# Nanobody Substitutions at an Interface with 1-Deoxy-D-xylulose 5-Phosphate Synthase

The target was 1-deoxy-D-xylulose 5-phosphate synthase from Lactobacillales, possibly a single domain of it.

Target sequence: MTQKGSKVAIFGLGNFYALAEEVAKELADKHGITATIVNPKFITGLDEELLDSLAVEHQLVVTLEDGVLEGGYGQMVASYLGDHDLKVQNYGVEKAFHDRYNAQELLAENGISVENIVNNILKNVD

Starting nanobody, numbered sequentially along the chain: QVQLQESGGGLVQAGGSLRLSCAASGNISSLGLMGWYRQAPGKEREFVAAIWGDGSTSYADSVKGRFTISRDNAKNTVYLQMNSLKPEDTAVYYCASLFYNYWGQGTQVTVSS

Computed backbone of the complex, before any changes:
Amino acid sequence: MTQKGSKVAIFGLGNFYALAEEVAKELADKHGITATIVNPKFITGLDEELLDSLAVEHQLVVTLEDGVLEGGYGQMVASYLGDHDLKVQNYGVEKAFHDRYNAQELLAENGISVENIVNNILKNVD
Amino acid sequence: QVQLQESGGGLVQAGGSLRLSCAASGNISSLGLMGWYRQAPGKEREFVAAIWGDGSTSYADSVKGRFTISRDNAKNTVYLQMNSLKPEDTAVYYCASLFYNYWGQGTQVTVSS
Repeated sequence: MTQKGSKVAIFGLGNFYALAEEVAKELADKHGITATIVNPKFITGLDEELLDSLAVEHQLVVTLEDGVLEGGYGQMVASYLGDHDLKVQNYGVEKAFHDRYNAQELLAENGISVENIVNNILKNVD
Repeated sequence: QVQLQESGGGLVQAGGSLRLSCAASGNISSLGLMGWYRQAPGKEREFVAAIWGDGSTSYADSVKGRFTISRDNAKNTVYLQMNSLKPEDTAVYYCASLFYNYWGQGTQVTVSS
């Protein structure tokens, strides 16, 4: 956990940790929300103690990963939290097409921008 | 607000080189995923190069081996080194912060034969 906050916890994996920081900064600067930020770069599985602890002060978990969503970290988090009173939003990209793809189009097709992610967070927290 | 300012464009003869710079300023904590795009008159904007936060890069096929994207995080600046320039490289070149979908004003590159 690189920052402790409330309402939303943002897990930034790999290259998308920078995206997690930018989303958190926008939430703080424009919306008065101090998000929890997690970089699970050394985790081979779920940190269940951390995830359980989030339910106390948080309403939403967001995962940002630079890989496909199917079978990825975000789906494992959503599965673990399935009986918790926490919402989960997962963002990722289709890795099979990255070598020749216009990065702007790839991000847009997957709803990945600071503005869109912040808007989706705001719809799901008080 | 994030601001991106390109510089380094100009007129150059075919076979020559230019280095473009993109300075980011404003309320930004890191550069994240940055890219260079270009648009020739009457054409759609096309991808040129991108650089990820970990330093990994991708290039359009038309520029591979001739162009190099790099970053200096301490200066919040991204560069495009363009070598072996061709007339078809003539375009306005735009820098973009792709996580924000925010774009610079562009810098003109003109390659004469």

Every structure and effect on binding described here was computed from a model of the interface, and none was measured.

## CDR3 and its neighboring loops

Round 1 applied L33V+D54G+F99L to the starting nanobody. In CDR1, Leu33 had packed against the target's Leu107, and in CDR2, Asp54 had hydrogen-bonded to the target's Asn15. Phe99 of CDR3 had rested on target residues Phe16, Ala18, Leu19 and Leu107, with a backbone hydrogen bond to Val114. The variant greatly underperformed in silico and was discarded. No reliable binding pose emerged. All three side chains had shrunk, plausibly removing too much contact at once.

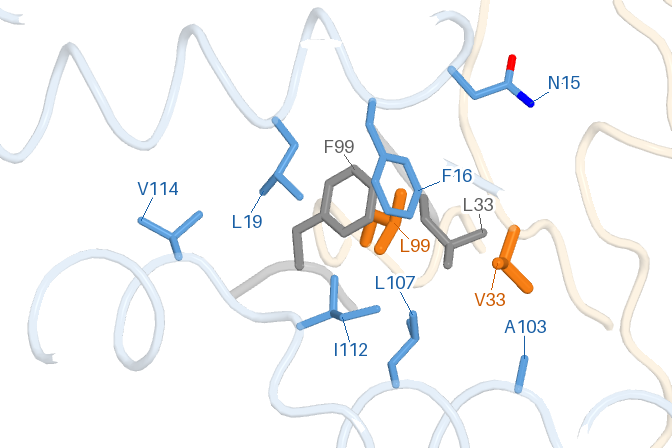
F99L and L33V near target Phe16, Leu19 and Leu107, with old side chains gray, new ones orange and target residues blue. Each close-up shows one of several predicted models, with close polar atoms joined by dashes; the text goes by what most predictions agree on, which may be fewer bonds.

Round 2 tested S58N+Y100R. Ser58 in CDR2 had no consistent partner, while Tyr100 in CDR3 hydrogen-bonded to the target's Glu22 and lay against it and Val114. The pair was predicted to boost binding, and this became the best design so far. The new arginine kept both partners and formed salt bridges with Glu22 and Glu26. Asn58 reached the target's Asp99, and framework Asp61 met the target's own Arg100. A positive charge beside two glutamates is a likely source of the gain, although neither substitution was tested alone.

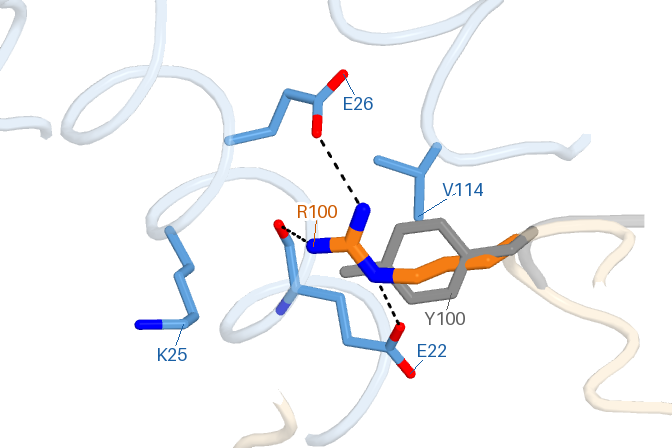
Y100R beside target Glu22, Lys25, Glu26 and Val114.

Round 3 added G32Y+N58Q+F99Y to that design. Gly32 in CDR1 had grazed the target's Ala18, Asn58 had touched its Asp99, and Phe99 had occupied its hydrophobic patch. The combination was computed to be strongly unfavorable and was dropped. The model could not place the nanobody with confidence. A hydroxyl at position 99 may be costly among nonpolar neighbors, and a large ring at position 32 may have lacked room.

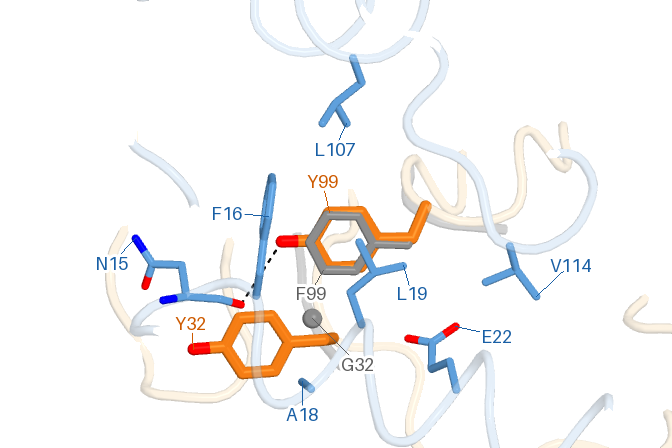
F99Y and G32Y with target Phe16, Ala18, Leu19 and Leu107.

## CDR1, CDR2 and the target's Asn15

Round 4 introduced N27E+D54L+R100K. Asn27 in CDR1 had hydrogen-bonded to the target's Lys25 and Asp29, Asp54 to its Asn15, and the binder's Arg100 had bridged both glutamates. These substitutions were predicted to diminish binding and were not kept. Glu27 brought a negative charge close to Asp29. Leu54 packed on the target's Gly14 and Asn15 but could hydrogen-bond only through its backbone, and Lys100 formed a salt bridge with Glu26 alone. Any of these changes could have contributed.

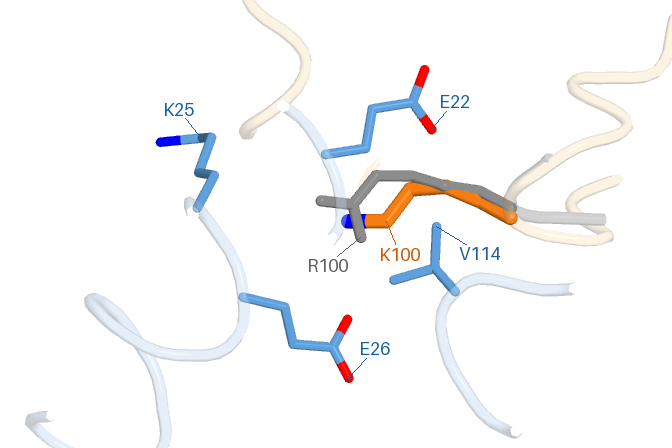
R100K beside target Glu22, Glu26 and Val114.

In round 5, L33F+D54Y placed aromatic rings where the binder had contacted the target's Leu107 and Asn15, respectively. The variant underperformed the best design so far in silico. Phe33 reached the target's Ala103 as well as Leu107, but Tyr54 lay against Gly14 and Tyr17 instead of Asn15. The binder's Gly53 also lost its backbone hydrogen bond to Asn15. The added packing, along with new contacts to the target's Glu22, apparently did not repay these losses.

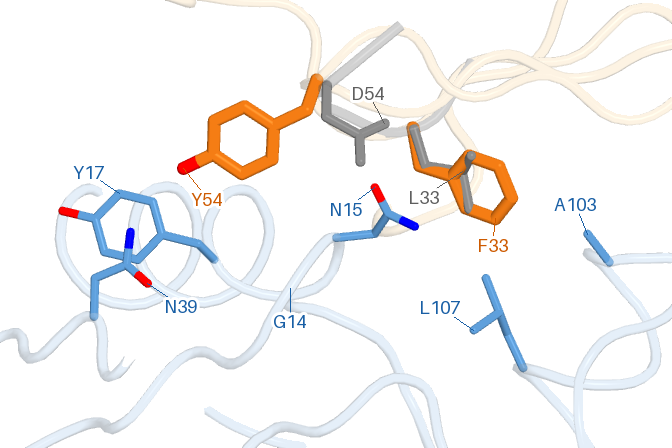
D54Y and L33F near target Gly14, Asn15, Tyr17 and Leu107, with the old binder superimposed on the new pose.

Round 6 tried G32V+F99P, replacing the glycine near the target's Ala18 and the phenylalanine on its hydrophobic patch. A large loss of binding was predicted, and the pair was set aside. No dependable pose was found. Proline lacks both an aromatic ring and an amide hydrogen, so it could have disrupted the packing and the backbone pairing with the target's Val114, though Val32 may share the blame.

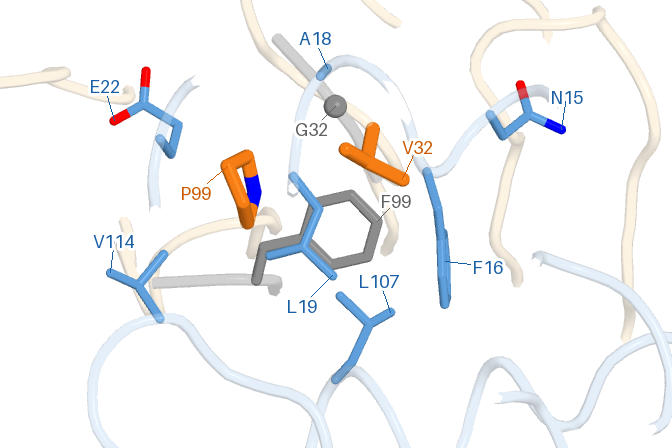
F99P and G32V with target Phe16, Ala18, Leu19 and Val114.

Round 7 altered CDR2 with G53F+D54E+S56T. Gly53 and Asp54 had both hydrogen-bonded to the target's Asn15, which Ser56 only brushed. The set was computed to be unfavorable and was not adopted. Glu54 still touched Asn15 but made no hydrogen bonds to it, and Thr56 remained marginal. Phe53 settled on the target's Ala18, which the binder's Phe99 no longer contacted. Because glutamate preserves the charge, the result suggested that aspartate's shorter reach mattered, or that the new ring competed with Phe99.

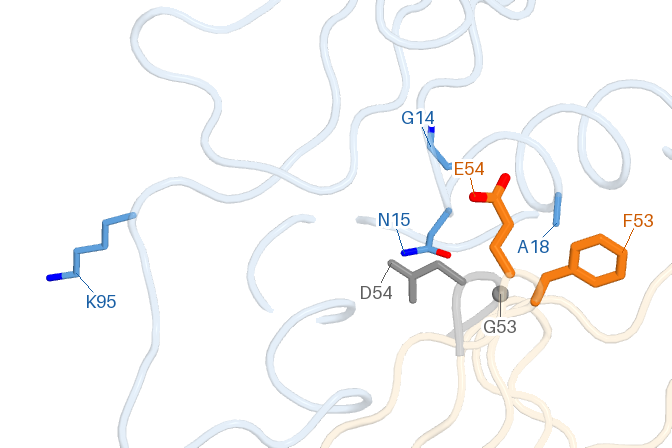
D54E and G53F near target Gly14, Asn15 and Ala18.

Round 8 stayed in CDR2 with G53Q+T57N+N58Y. Gly53 had made its backbone hydrogen bond to the target's Asn15, Thr57 had no regular contact, and Asn58 had leaned on the target's Asp99. Predicted binding was essentially unchanged, so the round 2 design stayed in place. Gln53 only skimmed the target's Ala18, Asn57 found no partner, and Tyr58 took over the Asp99 contact. The binder's Leu33 left Leu107, while its Ser29 gained the target's Lys25. These positions seemed fairly tolerant, and the Gly53 hydrogen bond appeared dispensable, unless gains and losses canceled.

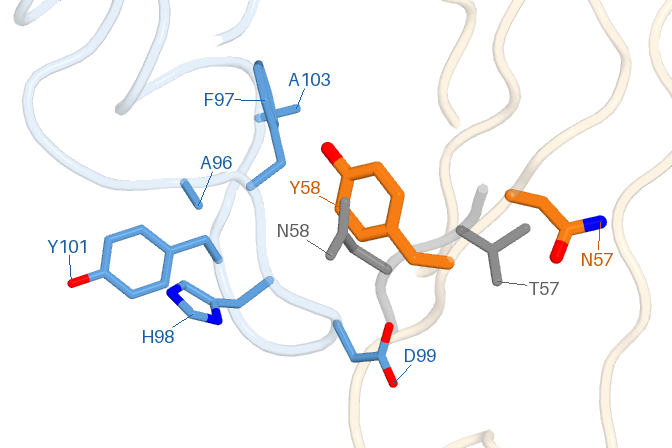
N58Y and T57N near target Phe97, Asp99 and Tyr101.

Round 9 combined L33F+W52L+S56L. Leu33 had contacted the target's Leu107, Trp52 in CDR2 had covered its Asn15 and Phe16, and Ser56 had lain just within reach of Asn15. In silico the variant underperformed, and it was not retained. Phe33 spread across the target's Phe97, Ala103 and Leu107. Leu52 touched Asn15 and Phe97 but lost Phe16, Leu56 made no lasting contact, and the binder's Asp61 separated from the target's Arg100. Leucine probably could not replace tryptophan's broad face.

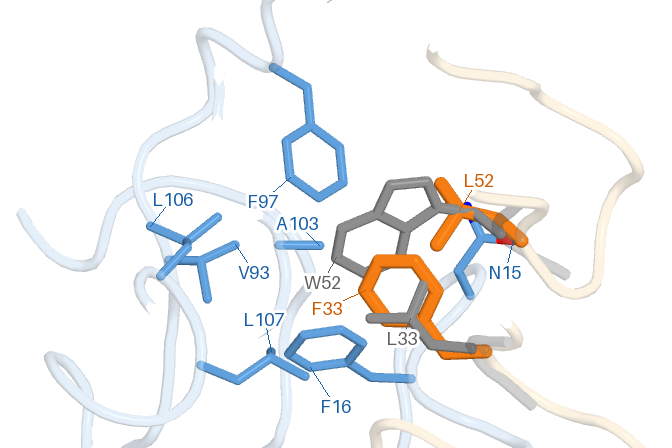
W52L and L33F among target Asn15, Phe16, Phe97 and Leu107.

## Polar and aromatic contacts in CDR3 and CDR2

Round 10 made L98N+R100N in CDR3. Leu98 had packed on the target's Gln104, and the binder's Arg100 had engaged Glu22, Glu26 and Val114. The change was predicted to diminish binding and was rejected. Asn98 hydrogen-bonded to Glu22 instead, while Asn100 made only glancing contact with the target's Leu107. Framework Tyr37 lost its hydrogen bond to the target's Asn102, and Asn27 lost its bonds to Lys25 and Asp29. Short, neutral side chains probably could not replace the salt bridges and packing that had positioned the loop.

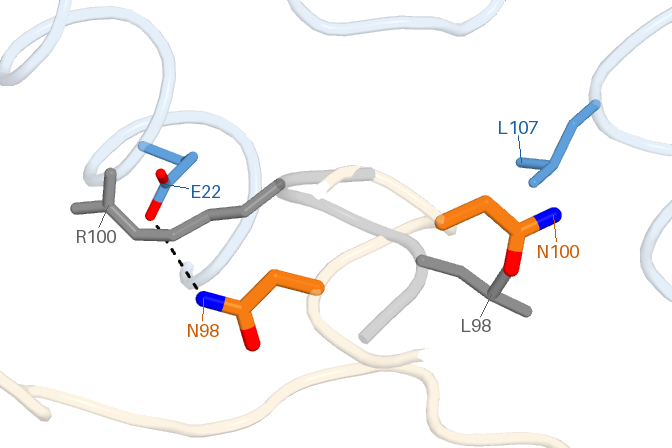
R100N and L98N with target Glu22 and Leu107, the old binder overlaid on the new pose.

Round 11 examined S56L+T57L+N101T. Ser56 had lightly touched the target's Asn15, Thr57 had no steady partner, and the binder's Asn101 had grazed the target's Gln104. The three together were computed to be highly unfavorable and were abandoned. The complex had no credible pose, an outcome that such sparse contacts did not explain.

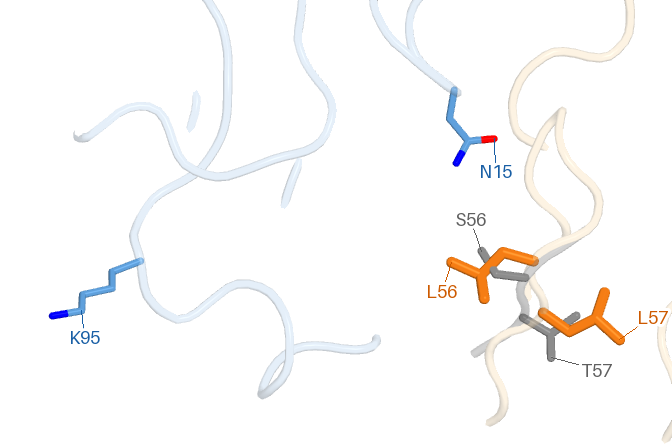
S56L and T57L near target Asn15 and Lys95.

In round 12, W52Y+D54N+F99T changed the tryptophan over the target's Asn15 and Phe16, the aspartate bonded to Asn15, and the phenylalanine on the hydrophobic patch. This variant underperformed by a wide margin in silico and was not carried forward. Its position on the target was unresolved. Threonine was probably too small and polar to stand in for Phe99, but the two CDR2 substitutions could also have been responsible.

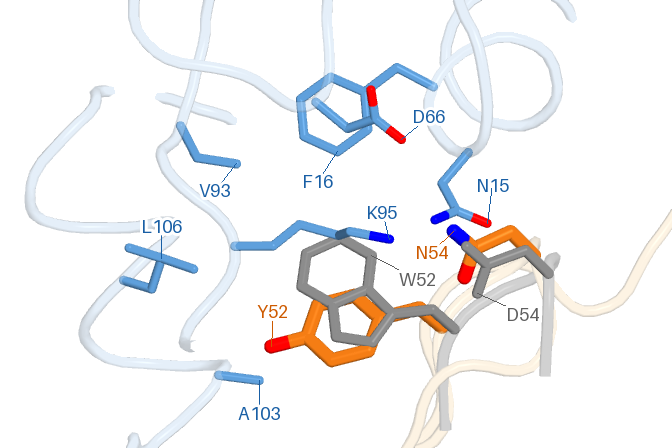
W52Y and D54N near target Asn15 and Phe16, with the variant superimposed on the earlier design's pose.

Round 13 tested N58D+R100Y. Asn58 had sat against the target's Asp99, and the binder's Arg100 had paired with Glu22 and Glu26. Binding was predicted to diminish sharply, so neither substitution was kept. No trustworthy pose remained. Tyrosine would forfeit the salt bridges, yet the starting nanobody had docked with Tyr100. This cast additional suspicion on Asp58, which would put a negative charge beside the target's Asp99.

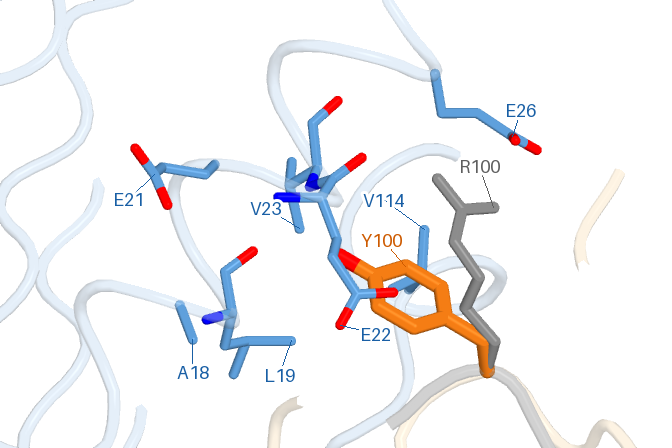
R100Y near target Glu22, Glu26 and Val114, with the variant overlaid on the earlier design's pose.

## CDR1 and the surrounding interface

Round 14 changed CDR1 with N27I+S29F+G32S. Asn27 had hydrogen-bonded to the target's Lys25 and Asp29, Ser29 had brushed its Glu21 and Glu22, and Gly32 had grazed its Ala18. The variant outperformed the round 2 design in silico and became the best design so far. The new side chains did little directly: Ile27 skimmed Glu22, Phe29 had no stable contact, and Ser32 remained at the edge of Ala18. However, the binder's unchanged Ile28 now packed on Glu21 and Glu22 and made a backbone hydrogen bond to Glu22. The substitutions may have repositioned the loop, more than offsetting the lost Asn27 hydrogen bonds.

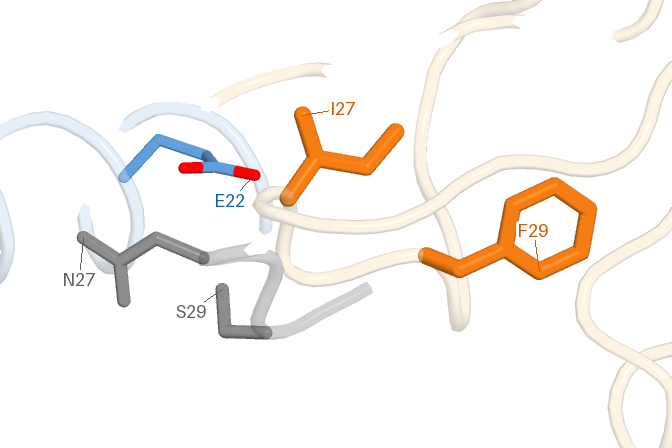
N27I and S29F near target Glu22, with the old binder superimposed on the new pose.

Round 15 applied I27H+W52Y+R100Y to this new design. Ile27 had lightly contacted the target's Glu22, and Trp52 had by now covered its Asn15, Phe16, Phe97 and Leu106. The binder's Arg100 had held both salt bridges and touched Val114. The set was computed to be severely unfavorable and was discarded. The model gave no convincing pose. Shrinking the ring at position 52 while removing the charge at position 100 probably weakened two anchors together.

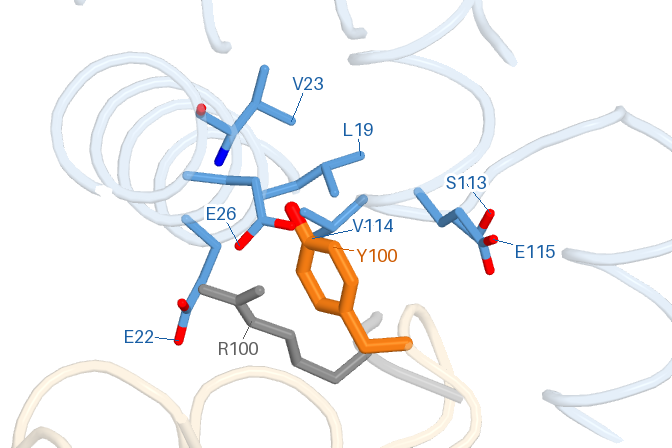
R100Y near target Leu19, Glu22, Glu26 and Val114, with the variant placed on the earlier design's pose.

Round 16 tried L33I+Y59R. Leu33 had only grazed the target's Ala103 and Leu107, and Tyr59 in CDR2 had no persistent contact. The pair was predicted to diminish binding and was not kept. Ile33 packed on Leu107, and Arg59 brushed the target's Asp99 and Arg100. The binder's Asn58 and Leu98 gained contacts with the target's Tyr101 and Ala103, respectively, while Ile28 lost one with Lys25. These mostly added contacts did not account for the decline.

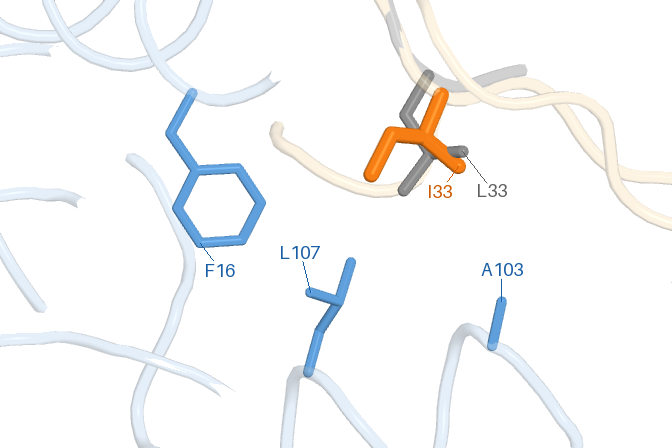
L33I near target Phe16, Ala103 and Leu107.

## The complete interface

The best design overall came from round 14 and carried N27I+S29F+G32S+S58N+Y100R. It far outperformed the starting nanobody in silico, although its predicted interface was only moderately confident.

Final nanobody: QVQLQESGGGLVQAGGSLRLSCAASGIIFSLSLMGWYRQAPGKEREFVAAIWGDGSTNYADSVKGRFTISRDNAKNTVYLQMNSLKPEDTAVYYCASLFRNYWGQGTQVTVSS

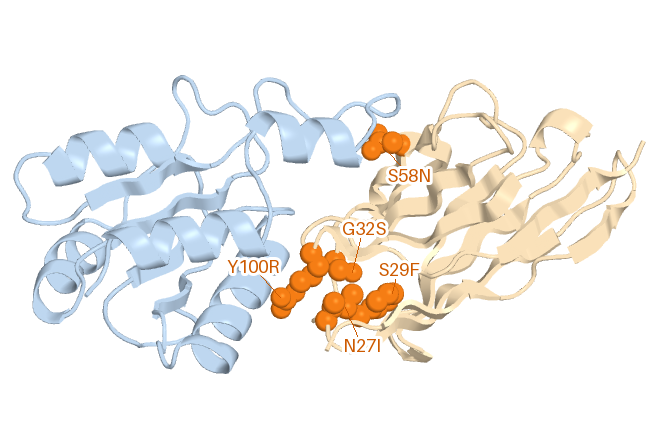
The whole final complex, with the target pale blue, the binder pale orange and side chains that differ from the start as orange spheres.

The predictions favored a binder with phenylalanine at position 99, covering the target's Phe16, Ala18, Leu19 and Leu107 and pairing its backbone with Val114. At position 100 they favored arginine, long and positive enough to bridge the target's Glu22 and Glu26. In CDR2 they favored tryptophan at position 52 for broad packing and a short aspartate at position 54 to hydrogen-bond with the target's Asn15. The binder's Ile28 added packing along the target's Glu21, Glu22 and Lys25. Leu98 and framework Tyr37, Phe47 and Trp103 covered the target's Asn102 and Gln104, and framework Asp61 formed a salt bridge with the target's Arg100, though these framework residues were never varied.

The predictions argued against replacing the binder's Phe99, Trp52, Asp54 or Arg100, and no variant that changed Leu33 matched the design it came from. They also discouraged acidic side chains at positions 27 and 58, near the target's Asp29 and Asp99. Because every round combined substitutions, these preferences remained inferences from recurring patterns and modelled contacts.